# An antibody against a DUF2513 domain-containing protein

An arginine sits beside a lysine on a short loop of the target, a DUF2513 domain-containing protein from Chloroflexota. The binder, an antibody Fv, meets the arginine mainly with its light chain and the lysine with its heavy chain. All structures and effects on binding described here are computed predictions, not laboratory measurements.

Target sequence: MKRYMALILEILRFTERQCGDEHMIQPPEIDGYTPRQVHYHVGLCGEAGYLHVQASSKRGEFFIQSLTWQGHEELDKHRNGARS

Starting design: VH: QVQLPESGPRLVKPSETLSLTCSVSGESISNERADWTWIRQHPGKGLEWIGNIDYSGQTLYSPSLKTRLTISIDTSKNQFYLRLNSATAADTAVYYCARDHSEYEYDTGYYAKTDVWGQGTTVTVSS VL: DIVMTQSPLSLPVTPGEPASISCRSSQSVLSTYGKNYLDWYLQKPGQSPQLLIYLVSNRASGVPDRFSGSGSGTYFTLKISRVEAEDVGVYYCMQDLLGRYTFGQGTKVEIK

Numbering runs sequentially along each chain, making the lysine and arginine target K58 and R59. Each variant is compared with the parent, meaning the best design so far.

## The light-chain loops

Light-chain G99, in CDR-L3, only grazes target R59. What is the verdict on G99L?

Beneficial, by prediction, and this variant becomes the parent. The leucine rests against target R59 and F63, probably giving the arginine's stem and the aromatic ring a nonpolar partner. That seems to outweigh losing the heavy-chain L60 contact with target M24 and the heavy-chain D100 salt bridge to target K58.

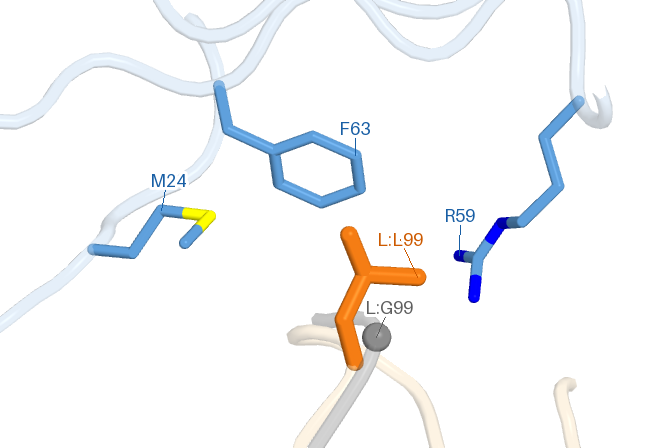
Light-chain G99L, with the old residue in gray, the new one in orange and target M24, R59 and F63 in blue. Each close-up shows one of several predicted models, with close polar atoms joined by dashes; a bond that most other predictions lack is treated as absent in the text.

Light-chain L99 now lies against target R59 and F63. Is the L99I variant worth pursuing?

No, it is predicted to bind far worse, and no reliable complex emerges. Isoleucine is just as oily as leucine but branches nearer the backbone, so shape probably matters here.

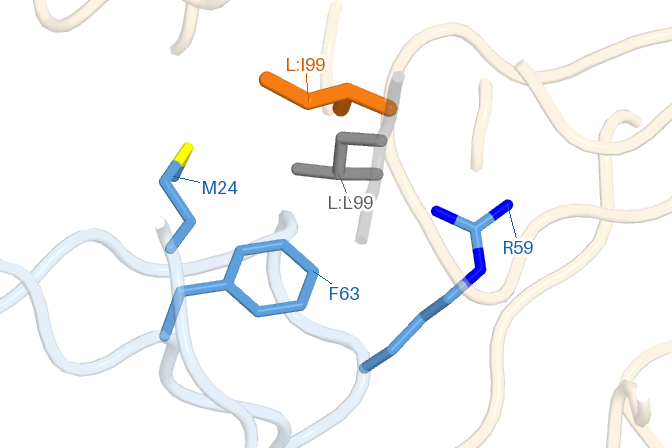
Light-chain L99I with target M24, R59 and F63.

Light-chain S31, in CDR-L1, brushes target Q26 and E61, while light-chain L98, in CDR-L3, presses on target Q26 and F63. Are S31G and L98K together likely to make the binder stickier?

No, it is expected to be much less sticky, and its placement becomes uncertain. Lysine may bring an unwelcome charge to the aromatic ring, and glycine may loosen its loop, but their effects cannot be separated.

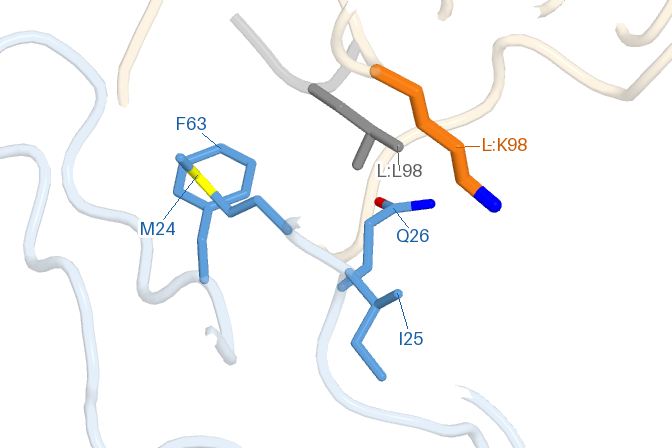
Light-chain L98K, overlaid on the parent's pose, with target M24, I25, Q26 and F63.

Light-chain Y33, in CDR-L1, nestles against target P27, H39 and E61, hydrogen bonding to H39 and the backbone of target F62. Does Y33W damage the interface?

Yes, predicted binding suffers. Tryptophan touches target R36, H39 and E61 but gives up P27 and the tyrosine's hydrogen bonds, probably for want of the hydroxyl. Nearby, light-chain T32 loses its bond to the target P27 backbone, while the backbone of light-chain L30 gains one to target Q26.

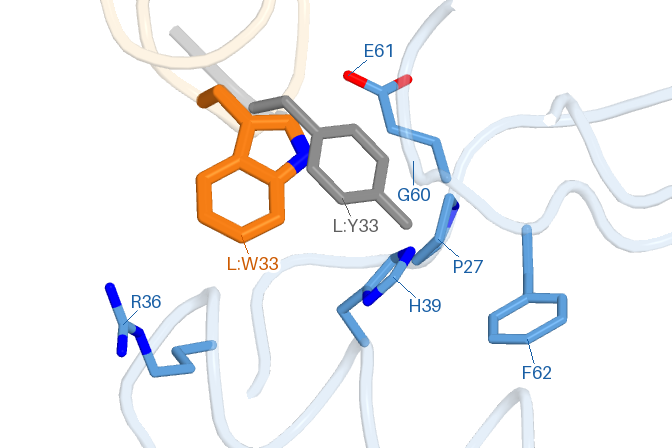
Light-chain Y33W among target P27, R36, H39, E61 and F62.

Light-chain Y33 bonds to target H39 and F62, and light-chain L99 covers target R59 and F63. Does pairing Y33H with L99G make the binder stick better?

No, computed binding is far worse, with no dependable arrangement of the partners. Restoring glycine undoes the earlier gain. Yet the starting design forms a modelled interface with that glycine, which suggests that the shorter histidine also stands in poorly for tyrosine.

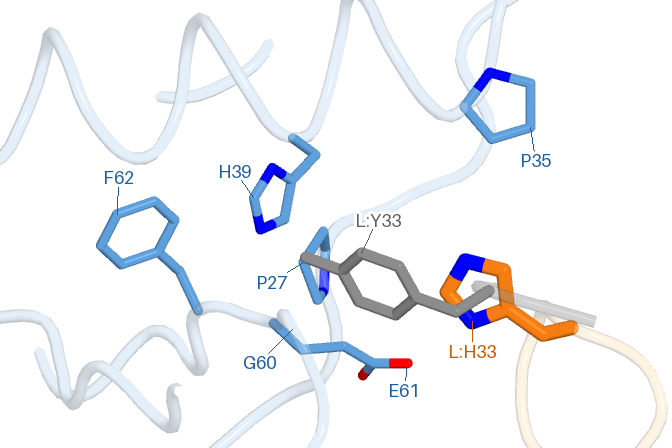
Light-chain Y33H among target P27, P35, H39, E61 and F62.

At the same positions, facing target H39 and F63 respectively, would light-chain Y33K and L99Y help or hurt?

They hurt predicted binding badly, and the antibody cannot be placed with confidence. Lysine lacks the flat ring it replaces, and tyrosine may be too large for the leucine's space. Either or both could be responsible.

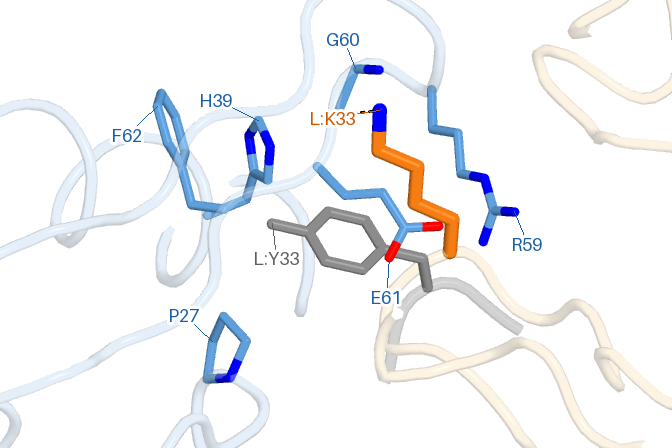
Light-chain Y33K among target P27, H39, R59, E61 and F62.

Light-chain L99E puts an acid where leucine meets target R59 and F63. What is the verdict?

Strongly detrimental in the prediction. A salt bridge to the arginine looks plausible on paper, but no trustworthy complex forms. The position seems to need nonpolar packing more than an opposite charge.

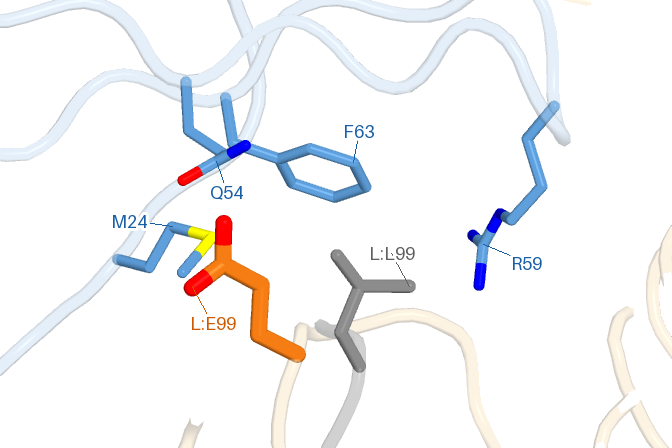
Light-chain L99E, overlaid on the parent's pose, with target M24, Q54, R59 and F63.

Light-chain Y37, in CDR-L1, lies against target R59 and E61 and hydrogen bonds to both, while light-chain L99 touches target R59 and F63. Is a variant with Y37I and L99S worth pursuing?

No, it is predicted to bind far worse and has no settled position on the target. Both changes shrink side chains around the arginine, which may leave it poorly enclosed, though neither can be blamed alone.

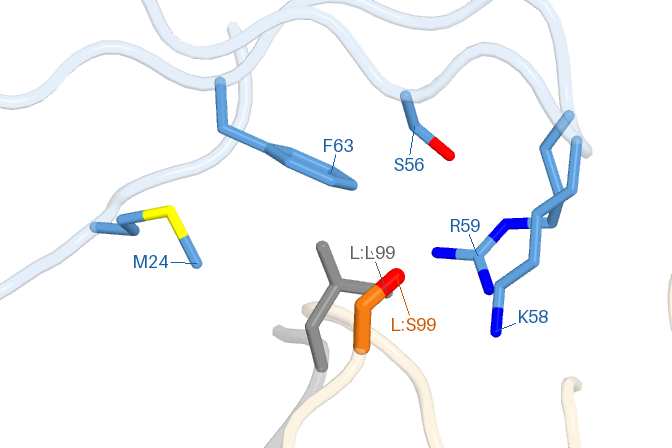
Light-chain L99S with target M24, S56, K58, R59 and F63.

## Both chains around the lysine and arginine

Heavy-chain D54, in CDR-H2, scarcely reaches target K58, and light-chain D96, in CDR-L3, bonds through its backbone to target R59. Are D54Y and D96E likely to make the binder stickier?

No, it is expected to be less sticky. The glutamate adds a salt bridge to R59 and heavy-chain D100 regains its bridge to K58, but the tyrosine only skims target S57, and light-chain Y37 loses its packing against target E61. The contacts do not clearly explain the decline.

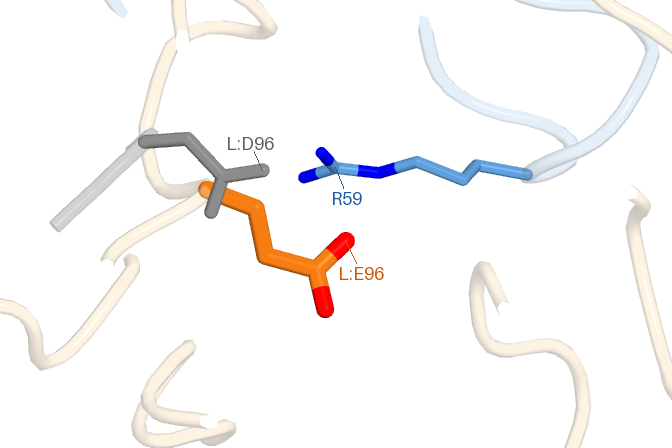
Light-chain D96E beside target R59.

Heavy-chain S102, in CDR-H3, touches target K58 and bonds to its backbone. Light-chain L97, in CDR-L3, leans on target Q26 and bonds through its own backbone to target R59. Do S102R and L97W together damage the interface?

Yes, modelled binding suffers severely, leaving no credible complex to inspect. Both replacements are bulkier, and the arginine brings positive charge near K58, so crowding or repulsion could be the cause.

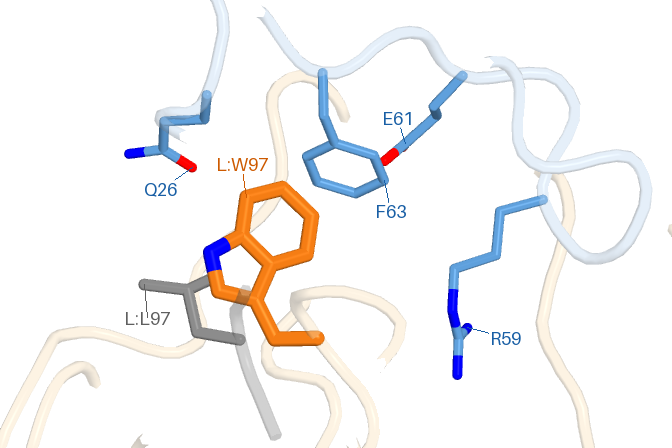
Light-chain L97W with target Q26, R59, E61 and F63.

## The rim of the site

Heavy-chain L60, in CDR-H2, makes only glancing contact with target M24. Does L60Y make the binder stick better?

No, it makes predicted binding worse. The tyrosine lies against target Q54 and hydrogen bonds to it. That looks like a gain, so the contacts leave this outcome unexplained.

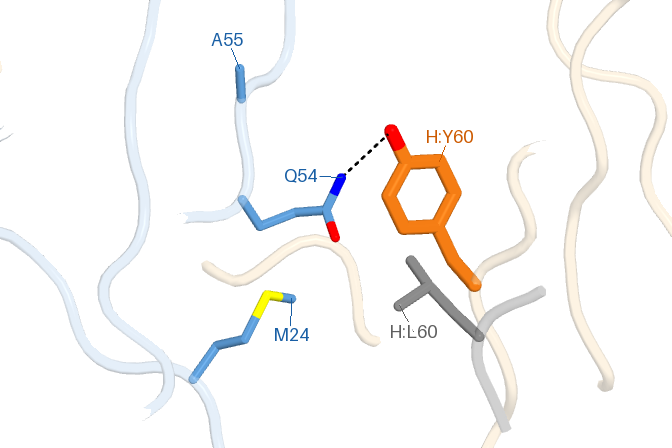
Heavy-chain L60Y with target M24, Q54 and A55.

Light-chain S31 is just within reach of target Q26 and E61. Would S31N help or hurt the interaction?

It is predicted to hurt. The asparagine bonds to E61, but light-chain Y33 trades target P27 for P35 and loses its bond to the target F62 backbone, while heavy-chain Y110 comes away from target R59. The new bond may come at the price of displacing better-placed residues.

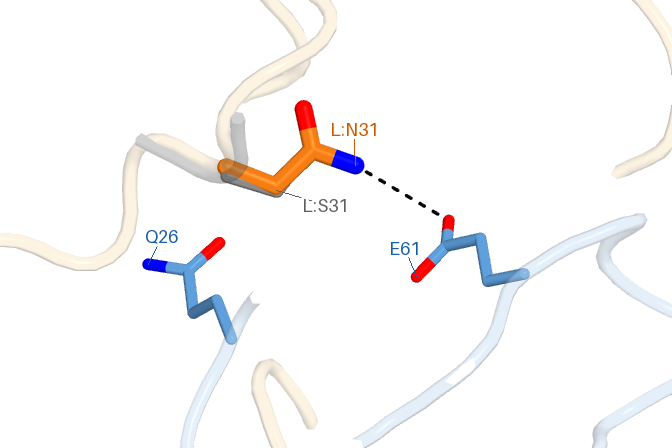
Light-chain S31N beside target Q26 and E61.

Heavy-chain D54, in CDR-H2, and heavy-chain Y111, in CDR-H3, each hardly touch target K58. What is the verdict on D54N with Y111L?

Highly beneficial, by prediction, and both changes join light-chain G99L in the parent. Neither new residue keeps a steady hold on the target. Instead, heavy-chain D100 settles against K58 and forms a salt bridge, and heavy-chain Y110 reaches target G60. The pair may let CDR-H3 seat more closely, but neither change is tested alone.

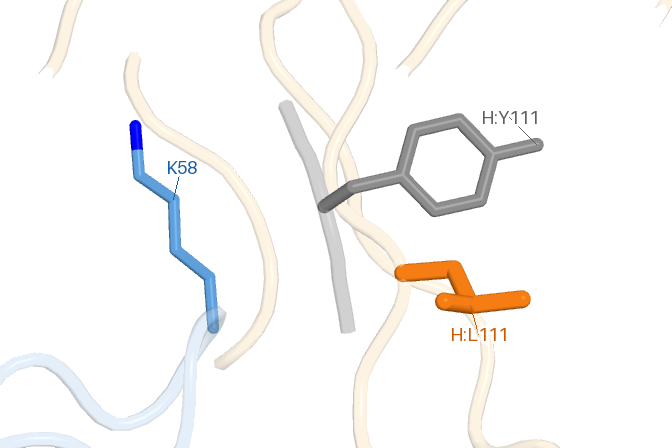
Heavy-chain Y111L near target K58.

## Tyrosines and leucines across the interface

Heavy-chain Y110, in CDR-H3, lies along target K58, R59 and G60, and light-chain Y37 touches and bonds to target R59 and E61. Is a variant with Y110A and Y37E worth pursuing?

No, it is computed to bind far worse. The glutamate forms a salt bridge with R59, but the alanine makes no lasting contact and the antibody shifts. Target K58 loses its bridge to heavy-chain D35 and ends up near the like charge of heavy-chain K113. Removing both rings probably takes support from the target loop.

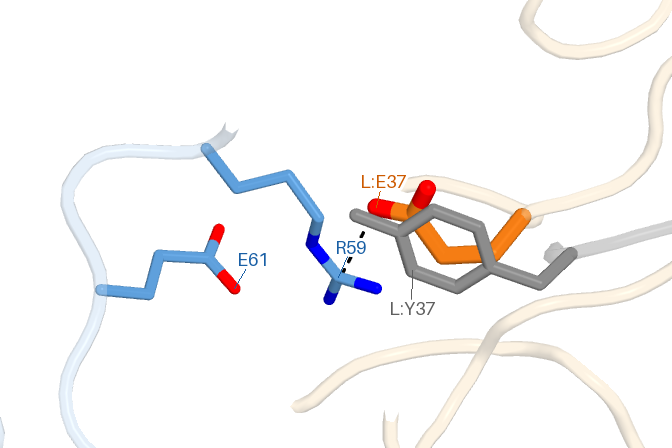
Light-chain Y37E beside target R59 and E61.

Light-chain L98 rests on target Q26 and F63. Is L98Q likely to make the binder stickier?

No, it is expected to be far less sticky, and no convincing bound structure emerges. Glutamine is close to leucine in size but polar, which suggests that this spot needs a nonpolar surface. The earlier variant containing L98K fits that reading.

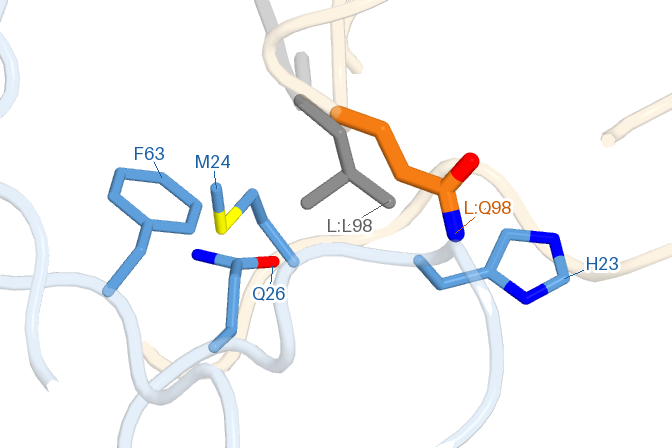
Light-chain L98Q with target H23, M24, Q26 and F63.

Heavy-chain L60 still only brushes target M24. Does L60W damage the interface?

Yes, predicted binding suffers greatly. Tryptophan meets target Q54, while heavy-chain D35 exchanges its bridge to target K58 for hydrogen bonds to target S56 and S57, and light-chain Y33 loses its bond to target H39. Together with L60Y, this suggests that a large ring here disturbs the wider fit.

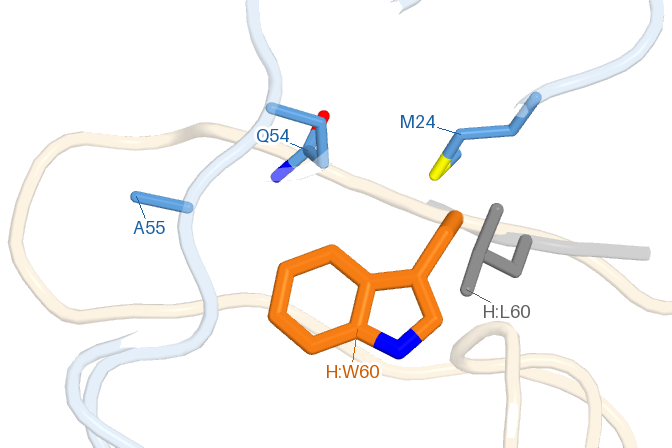
Heavy-chain L60W with target M24, Q54 and A55.

Light-chain Y37 offers its ring and hydroxyl to target R59 and E61. Does Y37K make the binder stick better?

No, modelled binding is much worse, and the antibody's position is left unresolved. Lysine could pair with E61, but it would probably repel R59, and it has no ring to lay against either.

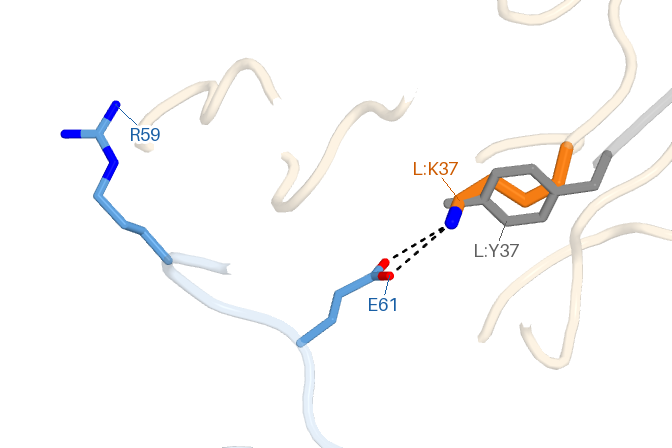
Light-chain Y37K beside target R59 and E61.

Heavy-chain S102 bonds to the backbone of target K58, and light-chain Y37 links target R59 and E61. Would S102T with Y37Q help or hurt?

The pair is predicted to hurt a great deal. Threonine only grazes K58, and glutamine touches R59 without the tyrosine's hydrogen bonds. Heavy-chain D35 also loses its bridge to K58, and heavy-chain Y110 leaves target R59 and G60. Polarity alone seems unable to preserve this geometry, though each change's share is unknown.

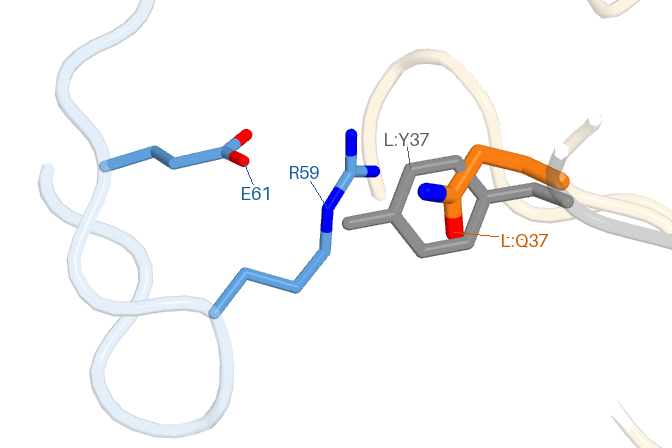
Light-chain Y37Q beside target R59 and E61.

## The whole interface

The best design carries light-chain G99L with heavy-chain D54N and Y111L. It is predicted to bind far better than the starting design, and its interface is modelled with confidence.

Final design: VH: QVQLPESGPRLVKPSETLSLTCSVSGESISNERADWTWIRQHPGKGLEWIGNINYSGQTLYSPSLKTRLTISIDTSKNQFYLRLNSATAADTAVYYCARDHSEYEYDTGYLAKTDVWGQGTTVTVSS VL: DIVMTQSPLSLPVTPGEPASISCRSSQSVLSTYGKNYLDWYLQKPGQSPQLLIYLVSNRASGVPDRFSGSGSGTYFTLKISRVEAEDVGVYYCMQDLLLRYTFGQGTKVEIK

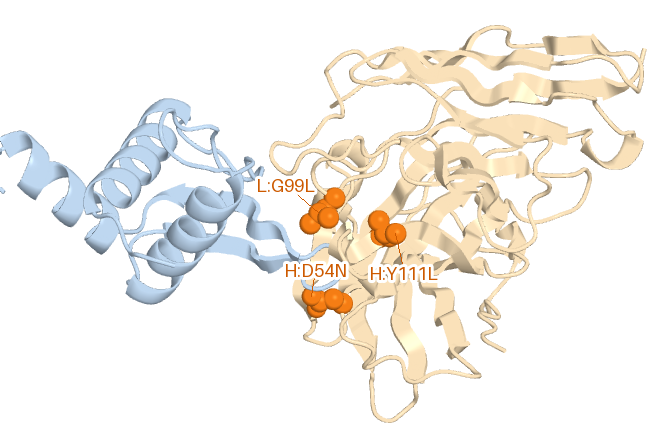
The final complex, with the target in pale blue, the binder in pale orange and the side chains that differ from the start as orange spheres.

The predictions favor a binder that encloses target K58 and R59. For the lysine, that means acids at heavy-chain 35 and 100, a small serine at heavy-chain 102 and a tyrosine at heavy-chain 110 lying along the loop, although none of these is varied alone. Asparagine at heavy-chain 54 and leucine at heavy-chain 111, taken together, appear to support that arrangement indirectly. For the arginine, it means backbone hydrogen bonds from light-chain 96 and 97 and a tyrosine at light-chain 37 that also engages target E61.

Beside that loop, the predictions favor leucines at light-chain 98 and 99 over target F63, and a tyrosine at light-chain 33 bonding to target H39 and the F62 backbone. They disfavor polar or charged replacements for those leucines, isoleucine at light-chain 99, replacement of either light-chain tyrosine, and large rings at heavy-chain 60. An extra hydrogen bond or salt bridge is a poor trade when it displaces these contacts.